Researcher: The target is a bacterial PemK-like protein.

Target sequence: MKNAGDVVLMPFPFTNLESSKKRPVLLLRKLDNSHDDWLVCMISSQLRQLDPDLDWVLSDSDPEFNNSGLKTSSVFRLSRIAVLDGSLLIGKLGEIPENQLSSLRHRIAD

Starting binder sequence: DDDYDYDDDDDDDDELFRGAHADLKDPAVRERLRSVARELAKEFGRRIEVVGGVPLDGDTIAFLFEVGDRLNSRRAQ

Here is the predicted structure of the unmutated complex.
Amino acid sequence: MKNAGDVVLMPFPFTNLESSKKRPVLLLRKLDNSHDDWLVCMISSQLRQLDPDLDWVLSDSDPEFNNSGLKTSSVFRLSRIAVLDGSLLIGKLGEIPENQLSSLRHRIAD
Amino acid sequence: DDDYDYDDDDDDDDELFRGAHADLKDPAVRERLRSVARELAKEFGRRIEVVGGVPLDGDTIAFLFEVGDRLNSRRAQ
């Protein structure tokens, strides 16, 4: 159901599930613990990069864009990540390729 | 629920990072964070630093992290 590499919607802010906006996040990794915890990164259509060495811009002209489910060019803010409960996921928009996911996780690990 | 629409003019995540956070000195919160940090350390080592926790319904917490040295306050060079 949920897979690393999925682009999914979550409520925003997380504390108000009934009237929250929905924001896209990338599922980076499921944690191996007693909870359904996922490491995610935030995705924004405001393309200013907080950290140009970490953040990844996906252009609407890139081949990966079509499968991502995003509406427009977006930045994956790997400089700002979160651990969220998987029950917050509203739905799946799309996905990024496995090699791209691997590349992003290596950026964080370096 | 087949709702794929989202706001693509959202502000950045500053409001999330400025929101009310759990008391990270609370023993239950610290134990939960320790469990999460242990899992993250398996792959990411010390590049990830917790900056806050947002309490949710029940006993769940969303933990917020920064990666790298945003202000050069933590260096590994």

Modeller: Every structure and every effect on binding here is computed, not measured.

Researcher: The first design carries p.Asp13Asn, p.Phe17Arg and p.Leu64Met. Binder Asp13 forms a salt bridge with target Arg23, Phe17 rests against target Arg80, and Leu64 grazes target Ile81 and Ala82. Is complex formation predicted to be favoured or disfavoured?

Modeller: Neither, so the starting binder remains the reference. Asn13 hydrogen-bonds to target Arg80, Arg17 puts a like charge beside it, and Met64 contacts target Phe12 and Ala82. Added packing may offset poorer charge pairing.

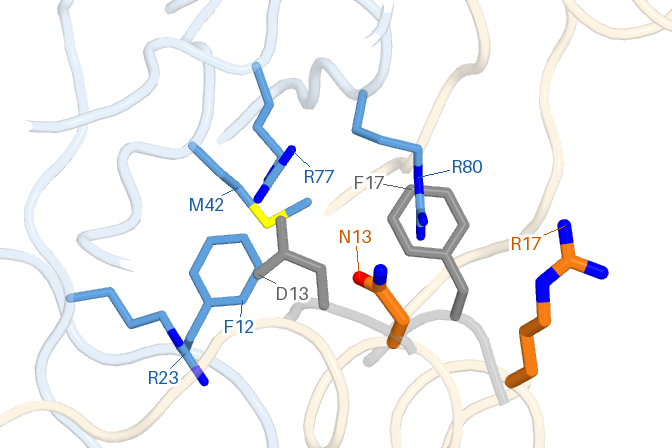
Substitutions p.Asp13Asn and p.Phe17Arg near target Arg23 and Arg80, with old side chains gray, new ones orange and target residues blue. These views use one predicted model apiece and draw its polar contacts as dashes; the text counts only contacts that most of the models share.

Researcher: Binder Asp9 brushes target Ser45 and Gln46, while helical Arg32 contacts target His35 and pairs with target Asp37. What do p.Asp9Ser and p.Arg32Gln do to the predicted strength of the complex?

Modeller: They strengthen it, and this becomes the reference. Ser9 only grazes target Gln46, and Gln32 has no lasting contact, which doesn't explain the gain. It may arise elsewhere: binder Phe17 reaches target Met42, and binder Asp11 and Arg46 gain hydrogen bonds to target Ser44 and Ile108, respectively.

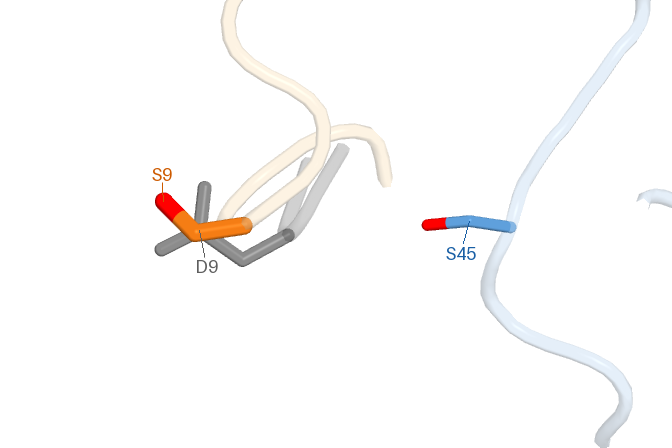
Substitution p.Asp9Ser beside target Ser45.

Researcher: Binder Asp5 pairs with target Lys71 and makes a backbone hydrogen bond to target Lys22; Leu40 lies against target Leu39. With p.Asp5Ile and p.Leu40Ile, is binding predicted to drop?

Modeller: Yes, it is. Ile5 keeps the backbone bond but loses the salt bridge, while Ile40 adds contact with target Ile81. The lost charge pair may be the cost, or the β-branched isoleucine may suit the binder's helix less well.

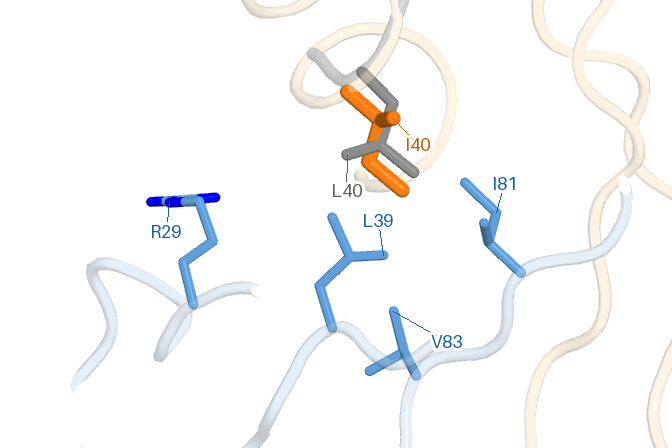
Substitution p.Leu40Ile near target Leu39 and Ile81.

Researcher: Binder Leu16 sits against target Phe12, Phe63 pairs backbone to backbone with target Val83, and Arg70 skims target Arg107 and Asp110. Do p.Leu16His, p.Phe63Asp and p.Arg70His reduce the predicted hold?

Modeller: Yes, greatly, and no reliable bound structure emerges. Replacing hydrophobic residues with polar ones could disturb both the helix contact and the pairing strand, but the effects can't be separated.

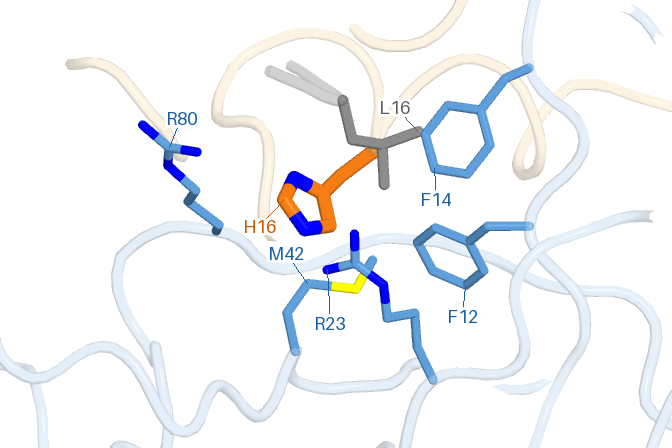
Substitution p.Leu16His near target Phe12, Phe14 and Arg23.

Researcher: Next come p.Glu15Ile, p.Arg46Ser and p.Phe63Ser. Binder Glu15 grazes target Phe14 and Thr15. Arg46 contacts target Leu54 and Ile108 and hydrogen-bonds to the target backbone at Arg107 and Ile108. Phe63 pairs with target Val83. Is the target modelled as more firmly bound?

Modeller: No, far less firmly, again without a trustworthy structure. Serine probably can't span the distance arginine does. Both this design and the previous one also remove Phe63, whose ring may support the binder's strand.

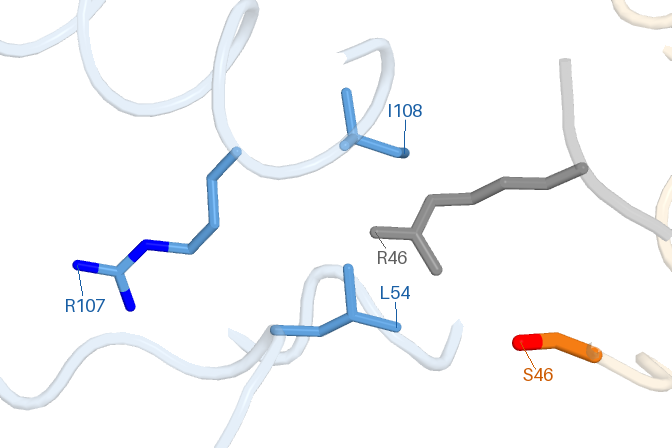
Substitution p.Arg46Ser, laid onto the earlier design's pose, with target Leu54, Arg107 and Ile108.

Researcher: On that strand, binder Leu64 touches target Ala82, and Phe65 both packs and pairs backbones with target Ile81. Are p.Leu64Val and p.Phe65Leu predicted to make the binder stick better?

Modeller: No, binding stays roughly level, so the reference stands. The binder shifts, and Val64 merely brushes target Ile81. Leu65 keeps the pairing and contacts target Ile81, Ala82 and Val83, suggesting that an aromatic ring isn't essential there.

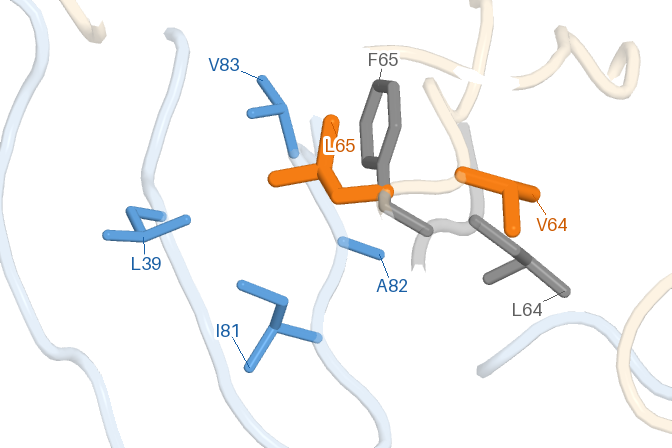
Substitutions p.Phe65Leu and p.Leu64Val along target Ile81, Ala82 and Val83.

Researcher: Binder Ser9 lightly touches target Gln46, and Gly52, in the first strand, has no stable target contact. Do p.Ser9Asp and p.Gly52Met favour or disfavour the modelled complex?

Modeller: They strongly disfavour it, leaving no dependable structure. The starting binder accommodates Asp9, so suspicion falls on Met52. Glycine may allow a backbone shape or tight fit that methionine can't.

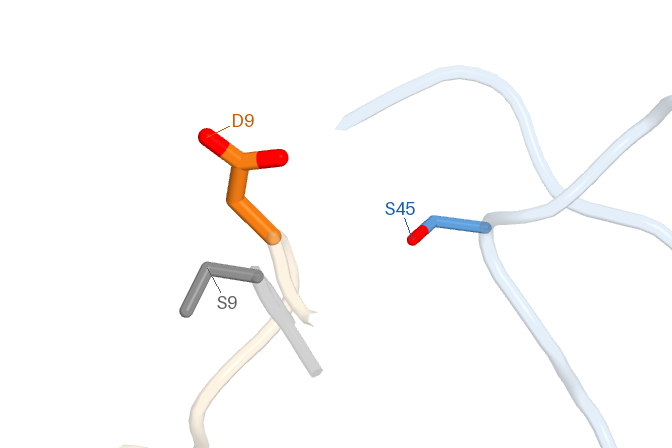
Substitution p.Ser9Asp beside target Ser45.

Researcher: Binder Tyr4 lies on target Gly91 and Leu93, Ala62 skims target Phe12, Val83 and Leu84, and Leu64 touches target Ala82. What do p.Tyr4Phe, p.Ala62Gly and p.Leu64Glu do to predicted strength?

Modeller: They weaken it greatly. Phe4 adds contacts with target Leu9 and Ile90, but Gly62 and Glu64 hardly engage, and binder Asp13 and Asp14 lose salt bridges to target Arg77 and Arg80. Flexible glycine and a charge beside a nonpolar patch could each unsettle the strand.

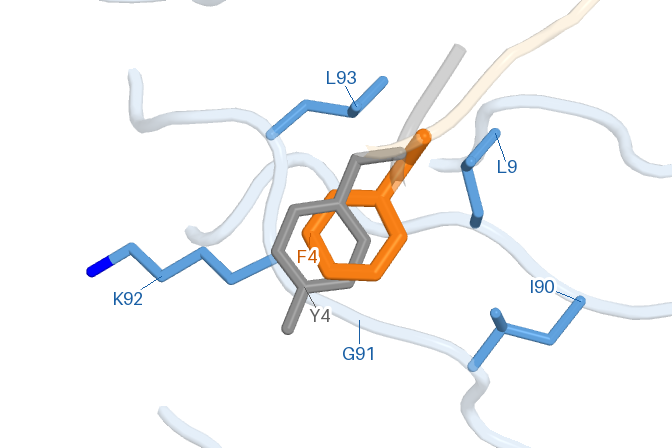
Substitution p.Tyr4Phe near target Leu9, Ile90, Gly91 and Leu93.

Researcher: Suppose p.Ser9Asp, at the residue grazing target Gln46, comes with p.Phe44Leu. Helical Phe44 nestles against target Leu39, Ile108 and Ala109. Is binding predicted to drop?

Modeller: No, it stays about level, and the reference is unchanged. Asp9 remains marginal, while Leu44 keeps target Ile108 and Ala109 but loses Leu39. A smaller hydrophobe seems sufficient, and the tolerance of Asp9 further implicates Met52 in the earlier loss.

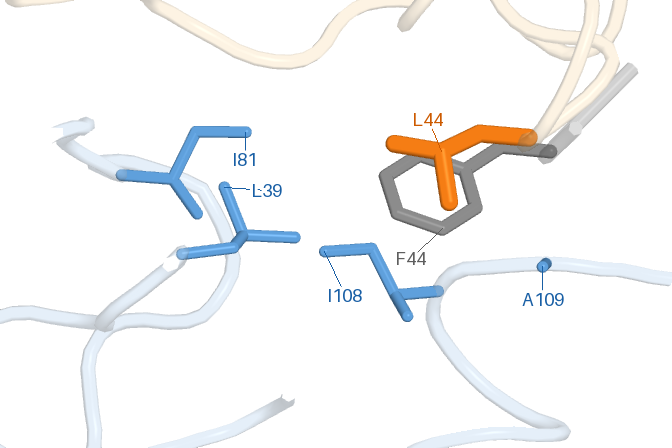
Substitution p.Phe44Leu near target Leu39, Ile108 and Ala109.

Researcher: Now p.Phe44Leu, at that same patch, joins p.Asp10Glu and p.Leu56Phe. Binder Asp10 pairs with target Lys21, and Leu56 contacts target Phe12, Pro13 and Leu88. Is the predicted hold reduced?

Modeller: No, it is much the same, and nothing is carried forward. Glu10 loses the salt bridge, Phe56 moves to target Leu17, and Leu44 behaves as before. A new salt bridge from binder Asp8 to target Arg23 may compensate.

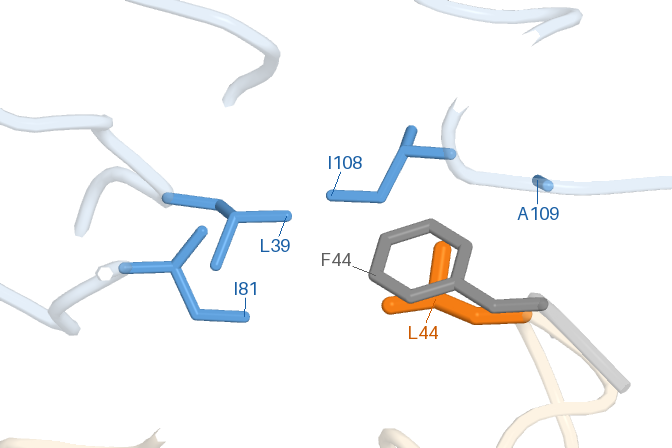
Substitution p.Phe44Leu with target Leu39, Ile81, Ile108 and Ala109.

Researcher: Another design combines p.Phe44Leu with p.Asp7Met and p.Glu39Arg. In the reference, neither Asp7 in the binder's opening loop nor helical Glu39 makes a persistent target contact. Is the target modelled as more firmly bound?

Modeller: Yes, and this becomes the reference. Met7 lies against target Lys21, Arg39 contacts target Leu31 and hydrogen-bonds to its backbone, and Leu44 retains target Ile108 and Ala109. Both earlier Leu44 designs are level, so the gain plausibly comes from longer side chains engaging at 7 or 39, though neither is isolated.

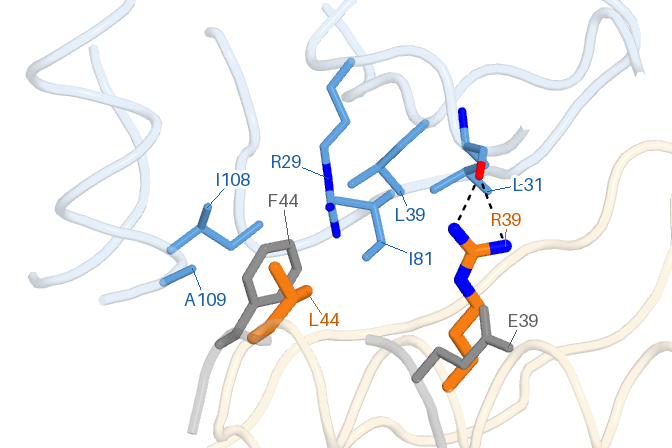
Substitutions p.Phe44Leu and p.Glu39Arg near target Leu31, Ile108 and Ala109.

Researcher: Binder Leu56 now contacts target Phe12 and Leu88, Thr60 brushes target Asp85 and Leu88, and Leu64 touches target Ala82. Do p.Leu56Tyr, p.Thr60Pro and p.Leu64Phe improve predicted binding?

Modeller: No, they worsen it. Tyr56 hydrogen-bonds to the backbone of target Pro11, Phe64 adds target Phe12 and Met42, and Pro60 makes no lasting contact. Proline may distort the strand, and binder Asp12 and Asp13 lose salt bridges to target Arg48 and Arg80, which may outweigh the new contacts.

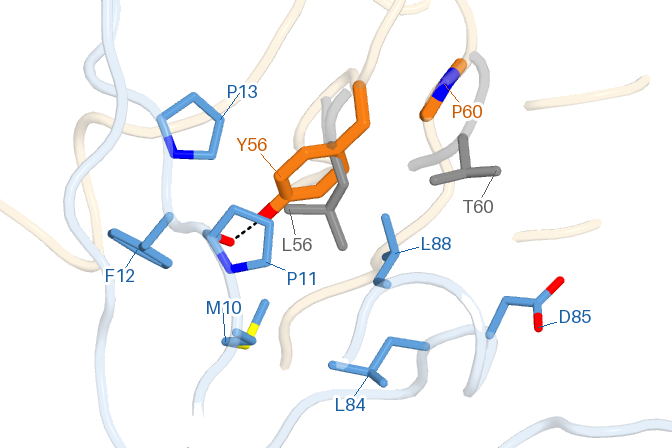
Substitutions p.Leu56Tyr and p.Thr60Pro near target Pro11, Phe12, Asp85 and Leu88.

Researcher: Binder Tyr6 sits among target Leu9, Lys22, Pro24, Leu70, Lys71 and Leu93, hydrogen-bonding with Lys71. Asp8 touches target Thr72 and makes a backbone bond to target Ser45; Phe63 pairs with target Val83. Do p.Tyr6Trp, p.Asp8Thr and p.Phe63Trp favour the modelled complex?

Modeller: They heavily disfavour it, and no credible structure results. Tryptophan may overfill the site around Tyr6. Phe63 is replaced again too, hinting that its exact shape matters, although other substitutions always accompany it.

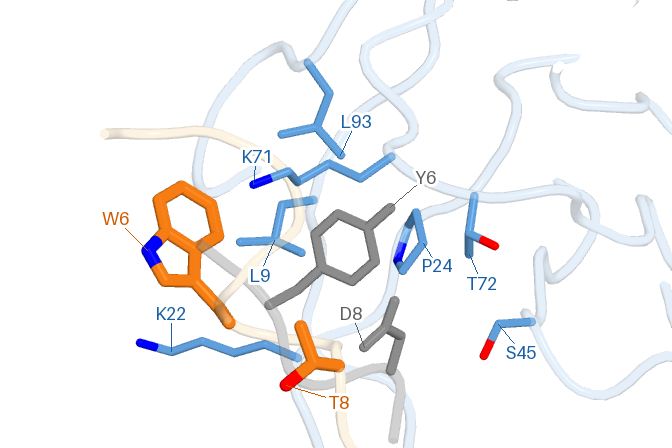
Substitutions p.Tyr6Trp and p.Asp8Thr near target Pro24, Ser45, Lys71 and Thr72.

Researcher: Binder Asp2 grazes target Lys22, and Glu66 forms a salt bridge with target Arg80. Val67 pairs backbones with target Ser79 and packs against target Leu54, Ile81 and Ile108. What do p.Asp2Phe, p.Glu66Ile and p.Val67Leu do to predicted strength?

Modeller: They weaken it. Leu67 keeps the same partners, but Phe2 only skims target Leu93, and Ile66 can't pair with the arginine. That loss is a plausible cause, as is binder Tyr6 losing some of its contacts.

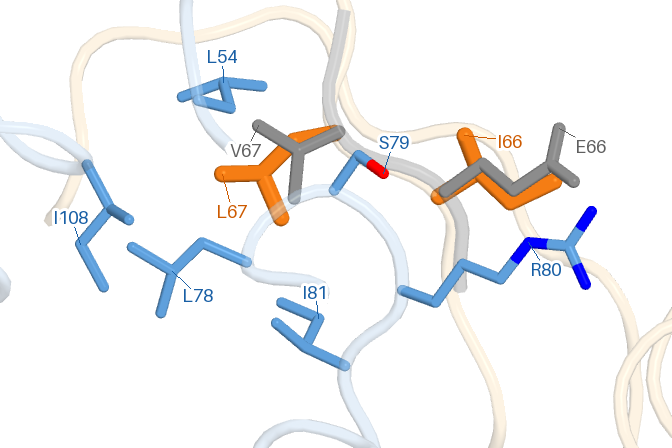
Substitutions p.Val67Leu and p.Glu66Ile near target Ser79, Arg80 and Ile81.

Researcher: Binder Asp11 pairs with target Arg23, Val36 touches target Val83, and Phe65 lies on target Ile81 and Val83, pairing backbones with Ile81. With p.Asp11Gln, p.Val36Phe and p.Phe65Ile, is binding predicted to drop?

Modeller: Yes, steeply, with no reliable structure to inspect. Gln11 removes a charge and Phe36 may crowd the target's strand. Leucine is tolerated at 65 in an earlier design, so any penalty there probably reflects isoleucine's branching.

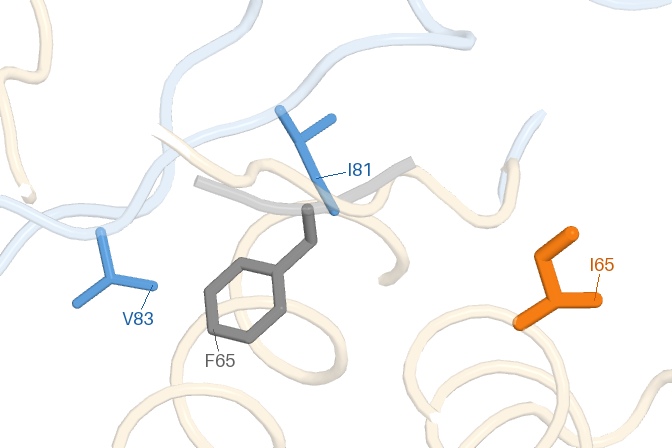
Substitution p.Phe65Ile, laid onto the earlier design's pose, with target Ile81 and Val83.

Researcher: Binder Asp3 brushes target Leu9, Lys22 and Ile90, Asp8 meets target Ser45 and Thr72, and Leu64 touches target Ala82. Do p.Asp3Glu, p.Asp8Ala and p.Leu64Arg reduce the predicted hold?

Modeller: Yes, by a lot. Glu3 rests on target Ile90 and Ala8 keeps the backbone bond, but Arg64 hardly engages. Binder Asp11 and Asp12 lose salt bridges to target Arg23 and Arg48. Both designs with a charge at 64 fare very poorly, suggesting a preference for nonpolar residues there.

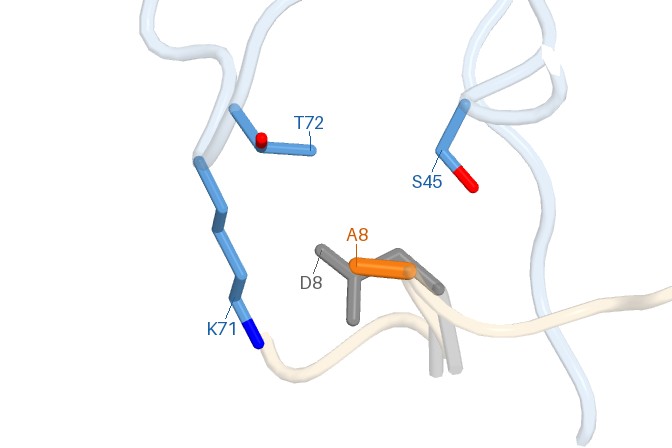
Substitution p.Asp8Ala near target Ser45, Lys71 and Thr72.

Researcher: Binder Tyr6 occupies its site around target Pro24 and Lys71, while Asp12 and Asp14 pair with target Arg48 and Arg80. Do p.Tyr6Ala, p.Asp12Pro and p.Asp14Gln leave the target more firmly bound in the prediction?

Modeller: No, less firmly. Ala6 only grazes target Ser45, Pro12 touches target Gln46, and Gln14 makes no salt bridge. Binder Tyr4 takes over contacts with target Pro24, Leu70 and Lys71. That suggests the site suits tyrosine and may soften the cost of the lost charge pairs.

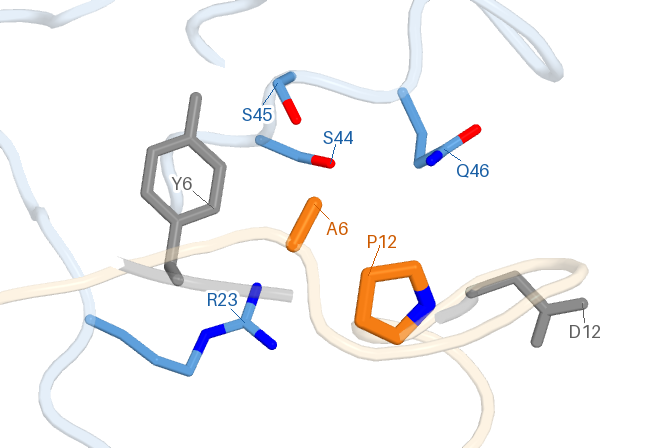
Substitutions p.Tyr6Ala and p.Asp12Pro, with the old binder laid onto the new pose, near target Arg23, Ser45 and Gln46.

Researcher: Which design is best overall?

Modeller: The reference carrying p.Asp7Met, p.Asp9Ser, p.Arg32Gln, p.Glu39Arg and p.Phe44Leu. It is predicted to bind far better than the starting binder, with a confidently modelled interface.

Final sequence: DDDYDYMDSDDDDDELFRGAHADLKDPAVREQLRSVARRLAKELGRRIEVVGGVPLDGDTIAFLFEVGDRLNSRRAQ

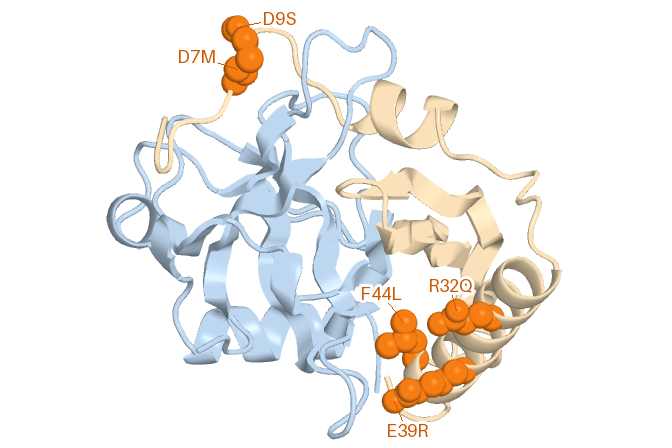
The whole final complex, with the target pale blue, the binder pale orange and side chains that differ from the start as orange spheres.

Researcher: What does this target want from a binder?

Modeller: The predictions favour a strand whose residues 63, 65 and 67 pair with target Val83, Ile81 and Ser79. It does best with phenylalanine at 63, a modest hydrophobe at 64, phenylalanine or leucine at 65, and valine at 67. Binder Leu16, Phe17, Val36, Leu40, Leu44 and Leu56 supply the surrounding nonpolar packing.

They also favour tyrosine at 6 and acidic residues at 5, 11 to 14 and 66, facing target Lys71, Arg23, Arg48, Arg77 and Arg80. Long side chains appear useful at the edges, where binder Met7 lies on target Lys21 and binder Arg39 and Arg46 reach the target's backbone.

They argue against replacing binder Phe63, Tyr6 or Gly52, putting a charge at 64 or proline at 60, and stripping several acidic contacts. Since substitutions always come in groups, each of these preferences remains an inference.